The target was a PemK/MazF family toxin from an alphaproteobacterial type II toxin-antitoxin system: MVAAQDQFPDAGDLYWLDFGEASGHEQSGRRPALVVSPRSYNSSSSFVVVCPVTRQSKPWPYKVPLVASSEISGFVLVDQVRSVDRRLRLRRFGGRASDDSLSEVRSVLASILGIPVAP

The starting binder was a nanobody (VHH), numbered here sequentially along its chain: QVQLVESGGGLVQAGGSLRLSCAASGSSISIYNVGWYRQAPGKQRDFLAVITSGGLINYADSVKGRFTISRDNAKNTAYLQMNSLKVEDTAVYYCAAWRYGGDGPVYWGQGTQVTVSS

The two are predicted to dock like this:
């Protein structure tokens, strides 16, 4: 399965997500997001951990600029990290974020979660 | 905490270039994300470019390839190099600084006027 194609998302992958019908705090419609969970988790779980991407450029301490080989552009909303059902929500691969973008996103995420990071 | 002063604006002919400076005082610019924005009369303030404290750089599509953001930590100053200027680039240009982590406000400069004549 994996050898035929890397069909499972990996950290750094961008996807268009389908949020479906709006419910509580969920947004409806298709939105871009950055995968932050590694393939080892994503391939053995129904879920994937993502951060939404916005084109809204107003400064915010938890926005990280997205640098990517992709038509998806904007800012990663790190404080809106969420777990989503992989098969239900991930619709279309949208390219990959740069390693530097992913690294900054993970650093901000660790800070939000109170996880120490080495200097 | 940090105070920002923009300079380098003025009148320039279309096709020309200007370099804007954002001089910081009161704190080291190196710990901040720095962004450039502009506001034309009667319009909302538009994002142009950002350089993060980690060194990531991003641009608005409308200026990509023409504008370059940079920072010189030794001079405590950020820059916006603007090339191939167009009449529609006419606006007041602002720099902003903010930290990751949510402690404290976005700091804004007072702005510098850029006018591009045809």
């Amino acid at each position: 399965m994996v050898a035929a194609q890397d069909q499972f998302p990996d950290a750094g992958d961008l996807y268009w997500l389908d949020f479906g019908e709006a419910s509580g705090h969920e947004q409806s419609g298709r939105r871009p997001a950055l995968v932050v969970s590694p393939r080892s988790y994503n391939s053995s779980s129904s879920f994937v951990v993502v951060c939404p991407v916005t084109r809204q450029s107003k400064p915010w301490p938890y926005k990280v600029p997205l640098v990517a080989s992709s038509e998806i552009s904007g800012f990663v909303l790190v404080d809106q990290v969420r777990s989503v059902d992989r098969r239900l929500r991930l619709r279309r691969f949208g390219g990959r974020a740069s390693d530097d973008s992913l690294s900054e996103v993970r650093s901000v995420l660790a800070s939000i979660l109170g996880i120490p990071v080495a200097p | 905490q940090v105070q920002l002063v923009e300079s380098g604006g003025g009148l320039v002919q279309a096709g020309g270039s200007l370099r804007l400076s954002c001089a910081a005082s009161g704190s080291s610019i190196s710990i901040y994300n720095v962004g450039w924005y502009r506001q034309a009369p009667g319009k909302q303030r538009d994002f142009l470019a950002v350089i993060t404290s980690g060194g990531l750089i991003n641009y608005a599509d409308s200026v990509k390839g023409r504008f370059t953001i940079s920072r010189d930590n030794a001079k405590n100053t950020a820059y916006l190099q603007m090339n191939s200027l167009k009449v529609e680039d006419t606006a007041v240009y602002y720099c902003a600084a903010w930290r990751y982590g949510g402690d404290g406000p976005v700091y804004w400069g007072q702005g510098t006027q850029v006018t591009v004549s045809s």

The site comprised the target's S57–V67 stretch of loop and strand, nearby G74 and F75, and a helical surface bearing D100, S101, E104 and V108. All structures and binding effects described here were computed, not measured.

In the starting model, the nanobody's CDR2 lay against target P65 and the helix. Its CDR3 reached target P59, Y62, V64, E104 and V108, while framework Y37 and F47 met target S57, P59 and F75. Each variant was made from, and compared with, the best design so far, termed the incumbent. Substitutions always refer to the binder.

Variant 1 carried G54K, G55N and G101P and gave a large predicted loss. No reliable complex was obtained. The two CDR2 glycines had only grazed target E104, whereas G101 in CDR3 had formed a backbone hydrogen bond to target Y62. Proline lacks an amide hydrogen and restricts the backbone, so it may have disrupted that arrangement, although its effect was not isolated.

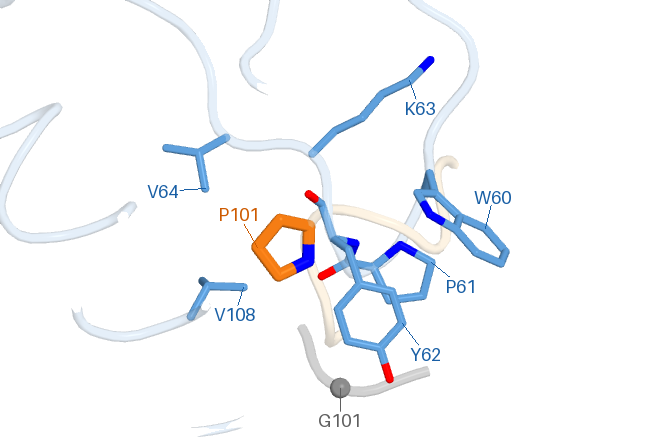
G101P laid onto the earlier pose near target P61, Y62 and K63, with the old side chain gray, the new one orange and target residues blue. These views use one predicted model apiece and draw its polar contacts as dashes; a bond that most other predictions lack is treated as absent in the text.

Variant 2 combined V34I, N58L and G104L for a predicted gain. In CDR2, N58 had packed on target P65, and leucine reached both P65 and F75, plausibly a better match for two nonpolar rings. The new L104 in CDR3 brushed target P61, where glycine had made no steady contact, and CDR1 position 34 stayed out of the interface. All three substitutions were carried forward.

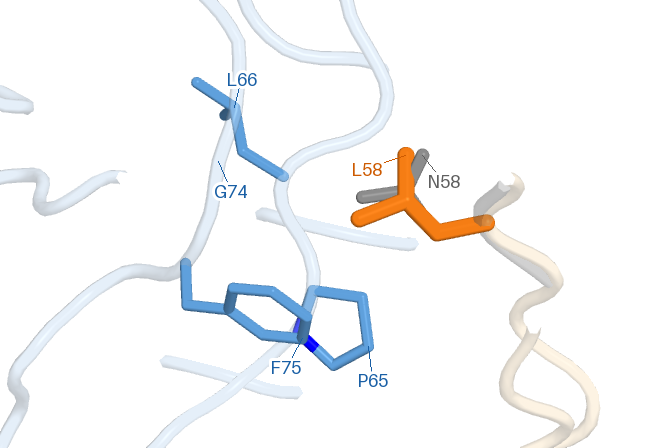
N58L beside target P65 and F75.

Variant 3 introduced G54A, I57F and Y100F, and the predicted loss was large. Its placement on the target was uncertain. In the incumbent, Y100 of CDR3 packed on target V64, E104 and V108 and hydrogen-bonded to E104. Phenylalanine retains the ring but lacks the hydroxyl that can bond to a carboxylate. The CDR2 changes, at positions that only skimmed target E104 and V67, could also have contributed.

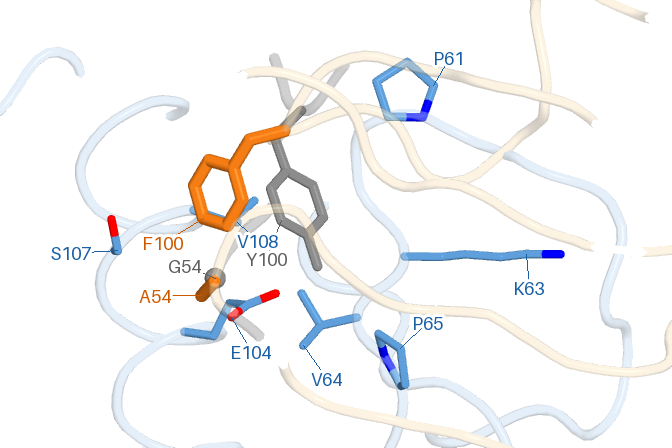
Y100F and G54A laid onto the earlier pose near target V64, E104 and V108.

Variant 4 paired Y100K with G101A, producing a large predicted loss. No dependable pose emerged. Lysine could in principle pair with target E104, but is a poor replacement for an aromatic ring against valines. Alanine added a methyl group at G101, whose backbone in this incumbent was hydrogen-bonded to that of target P61.

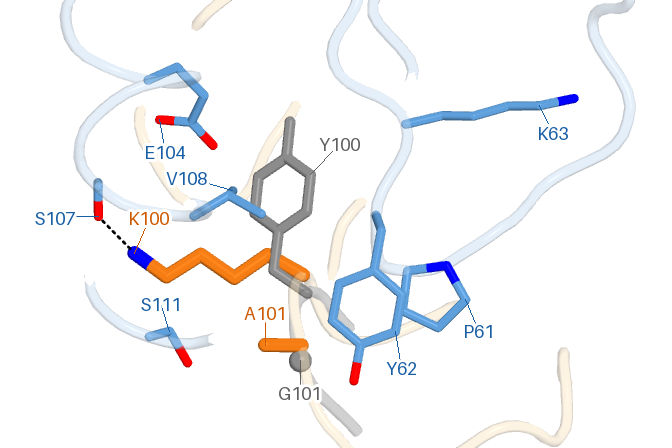
Y100K and G101A near target P61, Y62, E104 and V108.

Variant 5, with I31S and V106A, showed a predicted gain. Position 31 in CDR1 had no steady target contact in either form, and position 106 in CDR3 packed on target P59 as both valine and alanine. The contacts therefore did not explain the gain, though a smaller side chain may have let CDR3 settle more closely. This variant became the incumbent, and in it L104 packed on target W60 and P61.

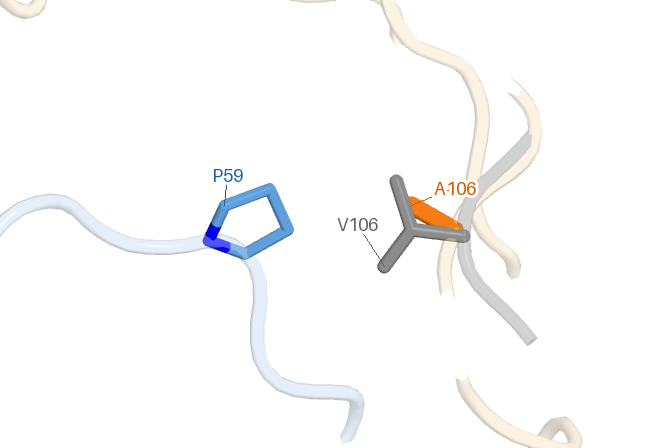
V106A next to target P59.

Variant 6 contained L56I, R99E and L104P and returned a large predicted loss. The binding mode could not be assigned with confidence. L56 in CDR2 had rested on target D100, S101 and E104, and isoleucine moves the side-chain branch closer to the backbone. In CDR3, the charge was reversed at R99, which had lightly touched target P61, and proline constrained a position that had packed on target W60 and P61. Any of these could have been responsible.

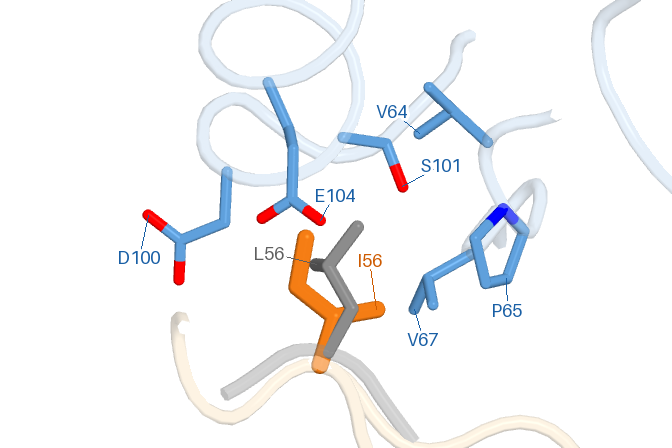
L56I laid onto the earlier pose near target D100, S101 and E104.

Variant 7 made the reversions S31I, L104G and A106V, with a predicted loss. Glycine gave up the leucine's packing on target W60 and P61, a likely cost on this nonpolar loop. V106 still met target P59, and I31 had no steady contact. New packing between binder T52 and target E104 evidently did not compensate.

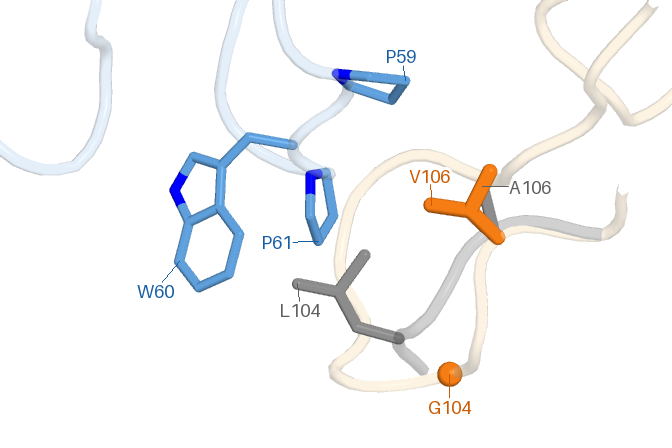
L104G and A106V beside target P59, W60 and P61.

In variant 8, I34V accompanied L104G and A106V, and a large loss was predicted. Position 104 again lost its packing, retaining only a marginal contact with target P61, while V106 stayed on target P59. Position 34 made no steady contact as either residue, so the contacts did not show why this loss exceeded that of variant 7.

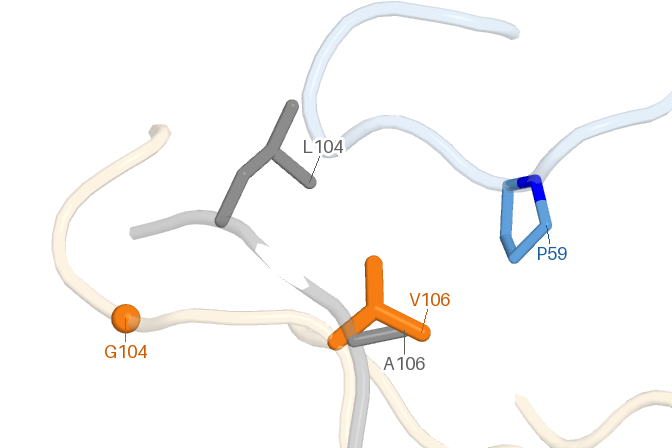
L104G and A106V near target P59, with the old binder laid onto the new pose.

Variant 9 brought together T52V, L56P and L104T, resulting in a large predicted loss. No trustworthy pose was found. T52 in CDR2 had packed on target P65 and hydrogen-bonded to target E104, a bond that the similarly shaped valine side chain cannot make. The other substitutions removed leucines from the target helix and from target W60 and P61, so three contact points were altered at once.

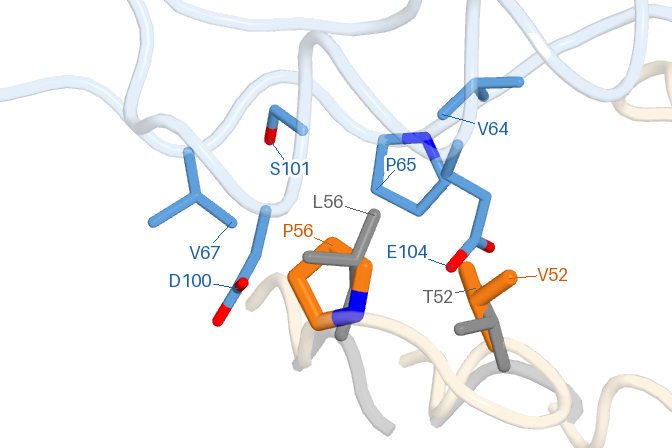
L56P and T52V laid onto the earlier pose near target P65, D100 and E104.

Variant 10 carried V50F, L56H and W98H, for a large predicted loss. The complex was not reliably modelled. V50 in CDR2 had packed on target P65 and F75, where phenylalanine may have been too bulky. The histidines placed more polar side chains where L56 had met the target helix and where W98 of CDR3 had covered target P59.

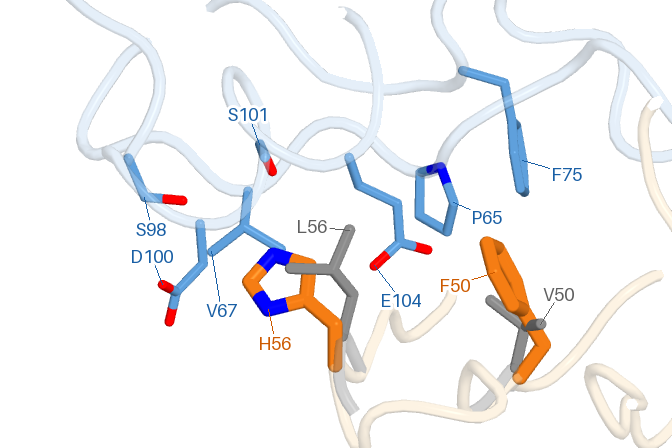
L56H and V50F laid onto the earlier pose near target P65, F75 and E104.

Variant 11 combined L104V and A106V, and the outcome was a large predicted loss. It had no well-defined pose. The replaced residues had packed along target P59, W60 and P61, and two β-branched side chains may have fitted poorly there. V106 had been accommodated in earlier designs, so it was unlikely to explain the missing pose by itself.

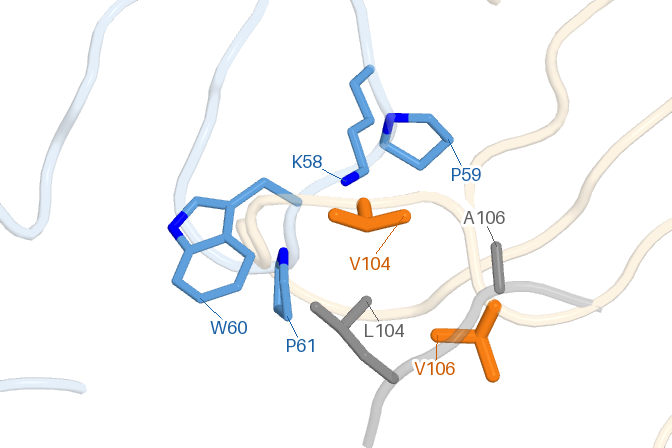
L104V and A106V laid onto the earlier pose along target P59, W60 and P61.

Variant 12 introduced V50P and G101L and incurred a large predicted loss. Its pose was again uncertain. Proline could have distorted the strand that presented V50 to target P65 and F75. Leucine added bulk where G101 had come close enough to target P61 for a hydrogen bond between their backbones.

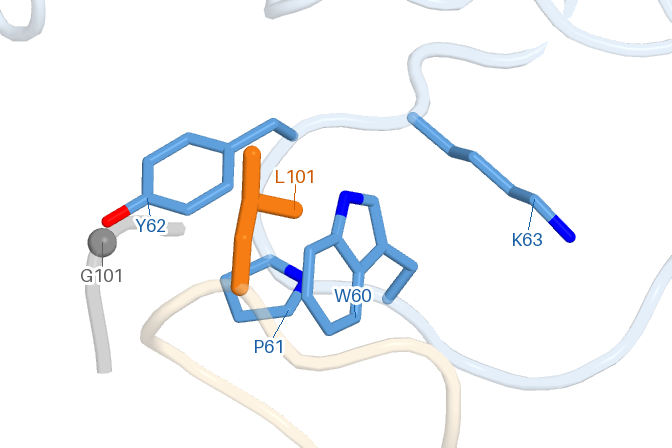
G101L laid onto the earlier pose near target W60, P61 and Y62.

Variant 13 changed CDR2 through G54Y, L56V and L58V, giving a large predicted loss. Y54 packed on target E104 and S107, where glycine had scarcely made contact, and binder T52 also gained packing on target E104. However, V56 kept only target D100, losing S101 and E104, and V58 kept target P65 but lost F75. The shorter reach of the two valines probably outweighed the added contacts.

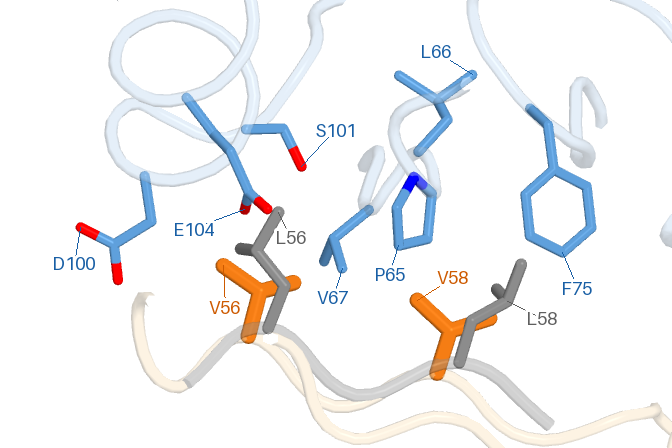
L56V and L58V near target P65, F75, D100 and E104.

Variant 14 contained G54S, L104A and P105N and yielded a predicted gain. S54 turned a glancing contact with target E104 into a hydrogen bond, joining binder T52 and Y100 around that glutamate. T52 also gained packing on it, and binder L56 extended its contacts to target P65 and V67. In CDR3, A104 kept target W60 but no longer packed on P61, and position 105 still had no steady contact. The extra hydrogen bond was a plausible but unisolated contributor. All three substitutions passed into the new incumbent.

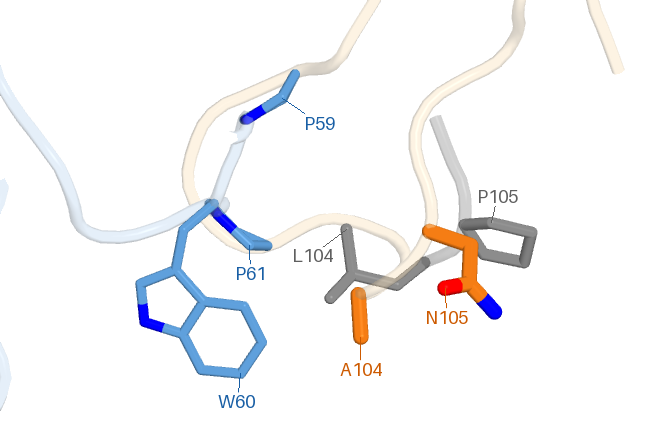
L104A and P105N beside target P59, W60 and P61.

Variant 15, with I57V, Y100I and G101S, showed a large predicted loss. I100 still packed on target E104 and V108 but lost the hydrogen bond to E104 and the contact with V64. S101 merely brushed target P61 and S111, without glycine's backbone bond. Binder T52 also lost its bond to target E104, and binder A104 left target W60, although binder V50 regained target F75. Position 57 remained marginal to target V67, which pointed to the CDR3 pair as the likelier cause.

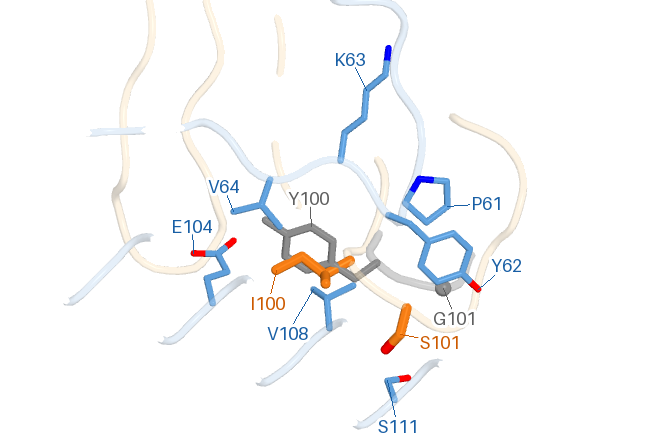
Y100I and G101S near target P61, V64, E104 and V108.

Variant 16 paired T52Q with Y100F, and a large predicted loss followed. No credible pose was obtained. Both original residues had hydrogen-bonded to target E104. Phenylalanine removed one donor, and glutamine, though able to donate, may have been too long for the space threonine occupied between target P65 and E104.

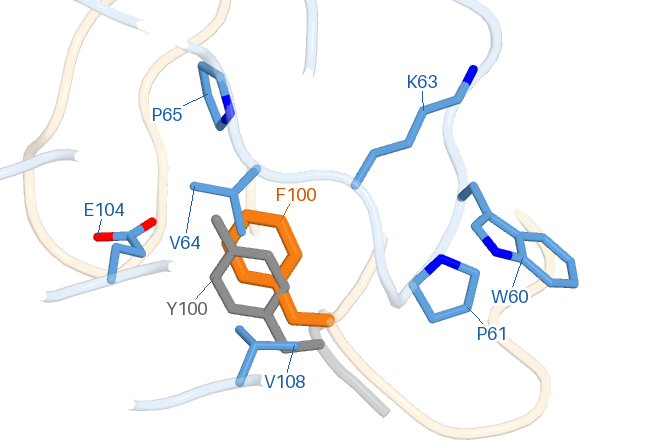
Y100F laid onto the earlier pose near target V64, E104 and V108.

Variant 17 carried S54G, L56K and D103E, with a large predicted loss. The binder could not be placed reliably. Glycine removed the serine hydroxyl that had bonded to target E104. Lysine might have been expected to suit target D100 and E104, but L56 had also covered nonpolar target P65 and V67, where a charge could be costly. D103 in CDR3 had been only in slight contact with target P61.

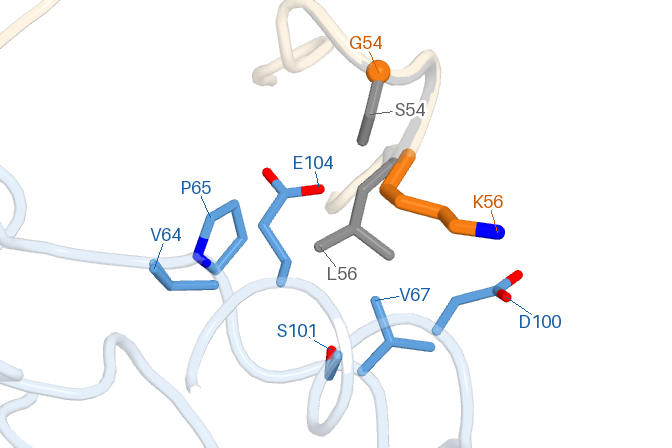
L56K and S54G laid onto the earlier pose near target P65, V67, D100 and E104.

Variant 18 combined L58E, D103S and A106R and gave a large predicted loss. Its binding mode was unresolved. Glutamate replaced a leucine packed on target P65 and F75, and arginine replaced an alanine against target P59. Burying charges on these nonpolar surfaces was probably unfavorable, while D103S altered only a peripheral contact with target P61.

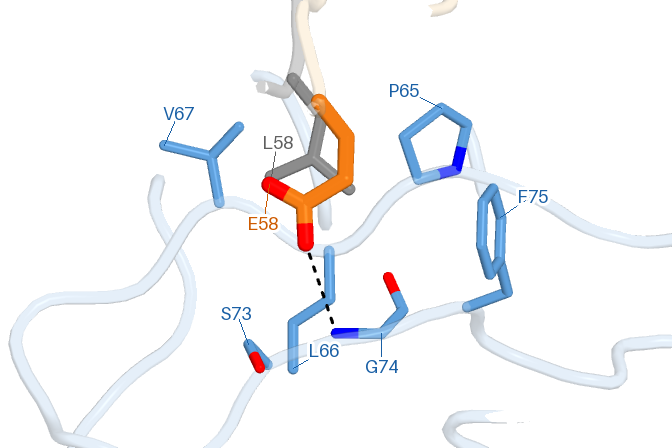
L58E near target P65 and F75.

Variant 19 introduced G101S and A106M, for which the predicted loss was large. M106 extended the packing from target P59 to W60 and P61, but S101 lost the backbone bond to target P61 and only grazed target S111. Binder W98 shifted from target P59 to P61, which binder Y100 now also contacted. Binder Y37 lost its hydrogen bond to the target S57 backbone, and binder L56 lost target D100. The added packing thus appeared to come with a displacement of established contacts.

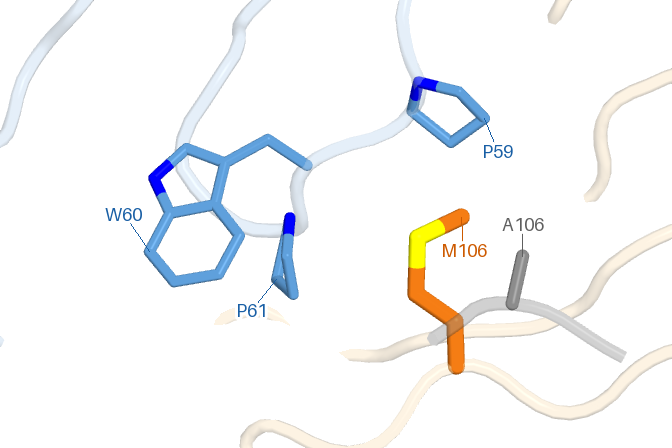
A106M against target P59, W60 and P61.

Variant 14 was the best design overall, with a confidently modelled interface and a large predicted gain over the start. It differed from the starting nanobody by I31S, V34I, G54S, N58L, G104A, P105N and V106A.

Its sequence was: QVQLVESGGGLVQAGGSLRLSCAASGSSISSYNIGWYRQAPGKQRDFLAVITSSGLILYADSVKGRFTISRDNAKNTAYLQMNSLKVEDTAVYYCAAWRYGGDANAYWGQGTQVTVSS

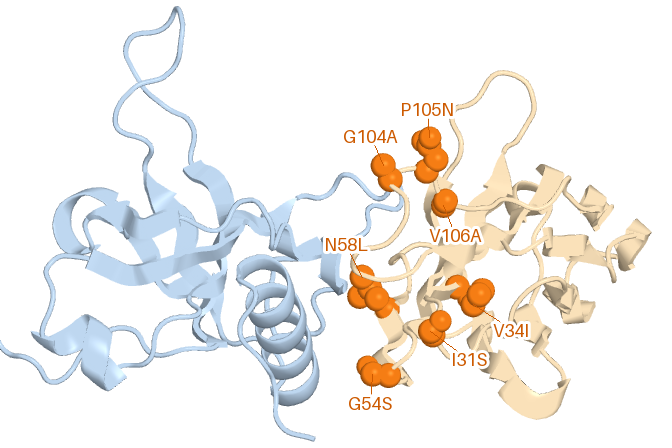
The final complex, with the target pale blue, the binder pale orange and side chains that differ from the start shown as orange spheres.

Because every variant contained several substitutions, preferences at single positions remained inferences. Around target E104, the predictions favored hydroxyl-bearing side chains at binder T52, S54 and Y100, with the tyrosine ring also covering target V64 and V108. Over target P65, they favored aliphatic packing from binder V50, L56 and L58, with L56 reaching target V67 and the helix and L58 reaching target F75. Along the target P59–P61 loop, the favored binder combined W98, a glycine at 101 for the backbone bond to P61, and small nonpolar residues at 104 and 106, although leucine was also accommodated at 104. Framework Y37, F47 and W108 completed the interface at target S57, P59 and F75 and were never varied.

The predictions disfavored every variant that replaced binder V50, T52, L56, Y100 or G101, as well as those that put valine or glutamate at 58, returned 104 to glycine or enlarged A106. They argued against placing charges on the target's nonpolar patches, and against adding bulk at the expense of existing hydrogen bonds and packing.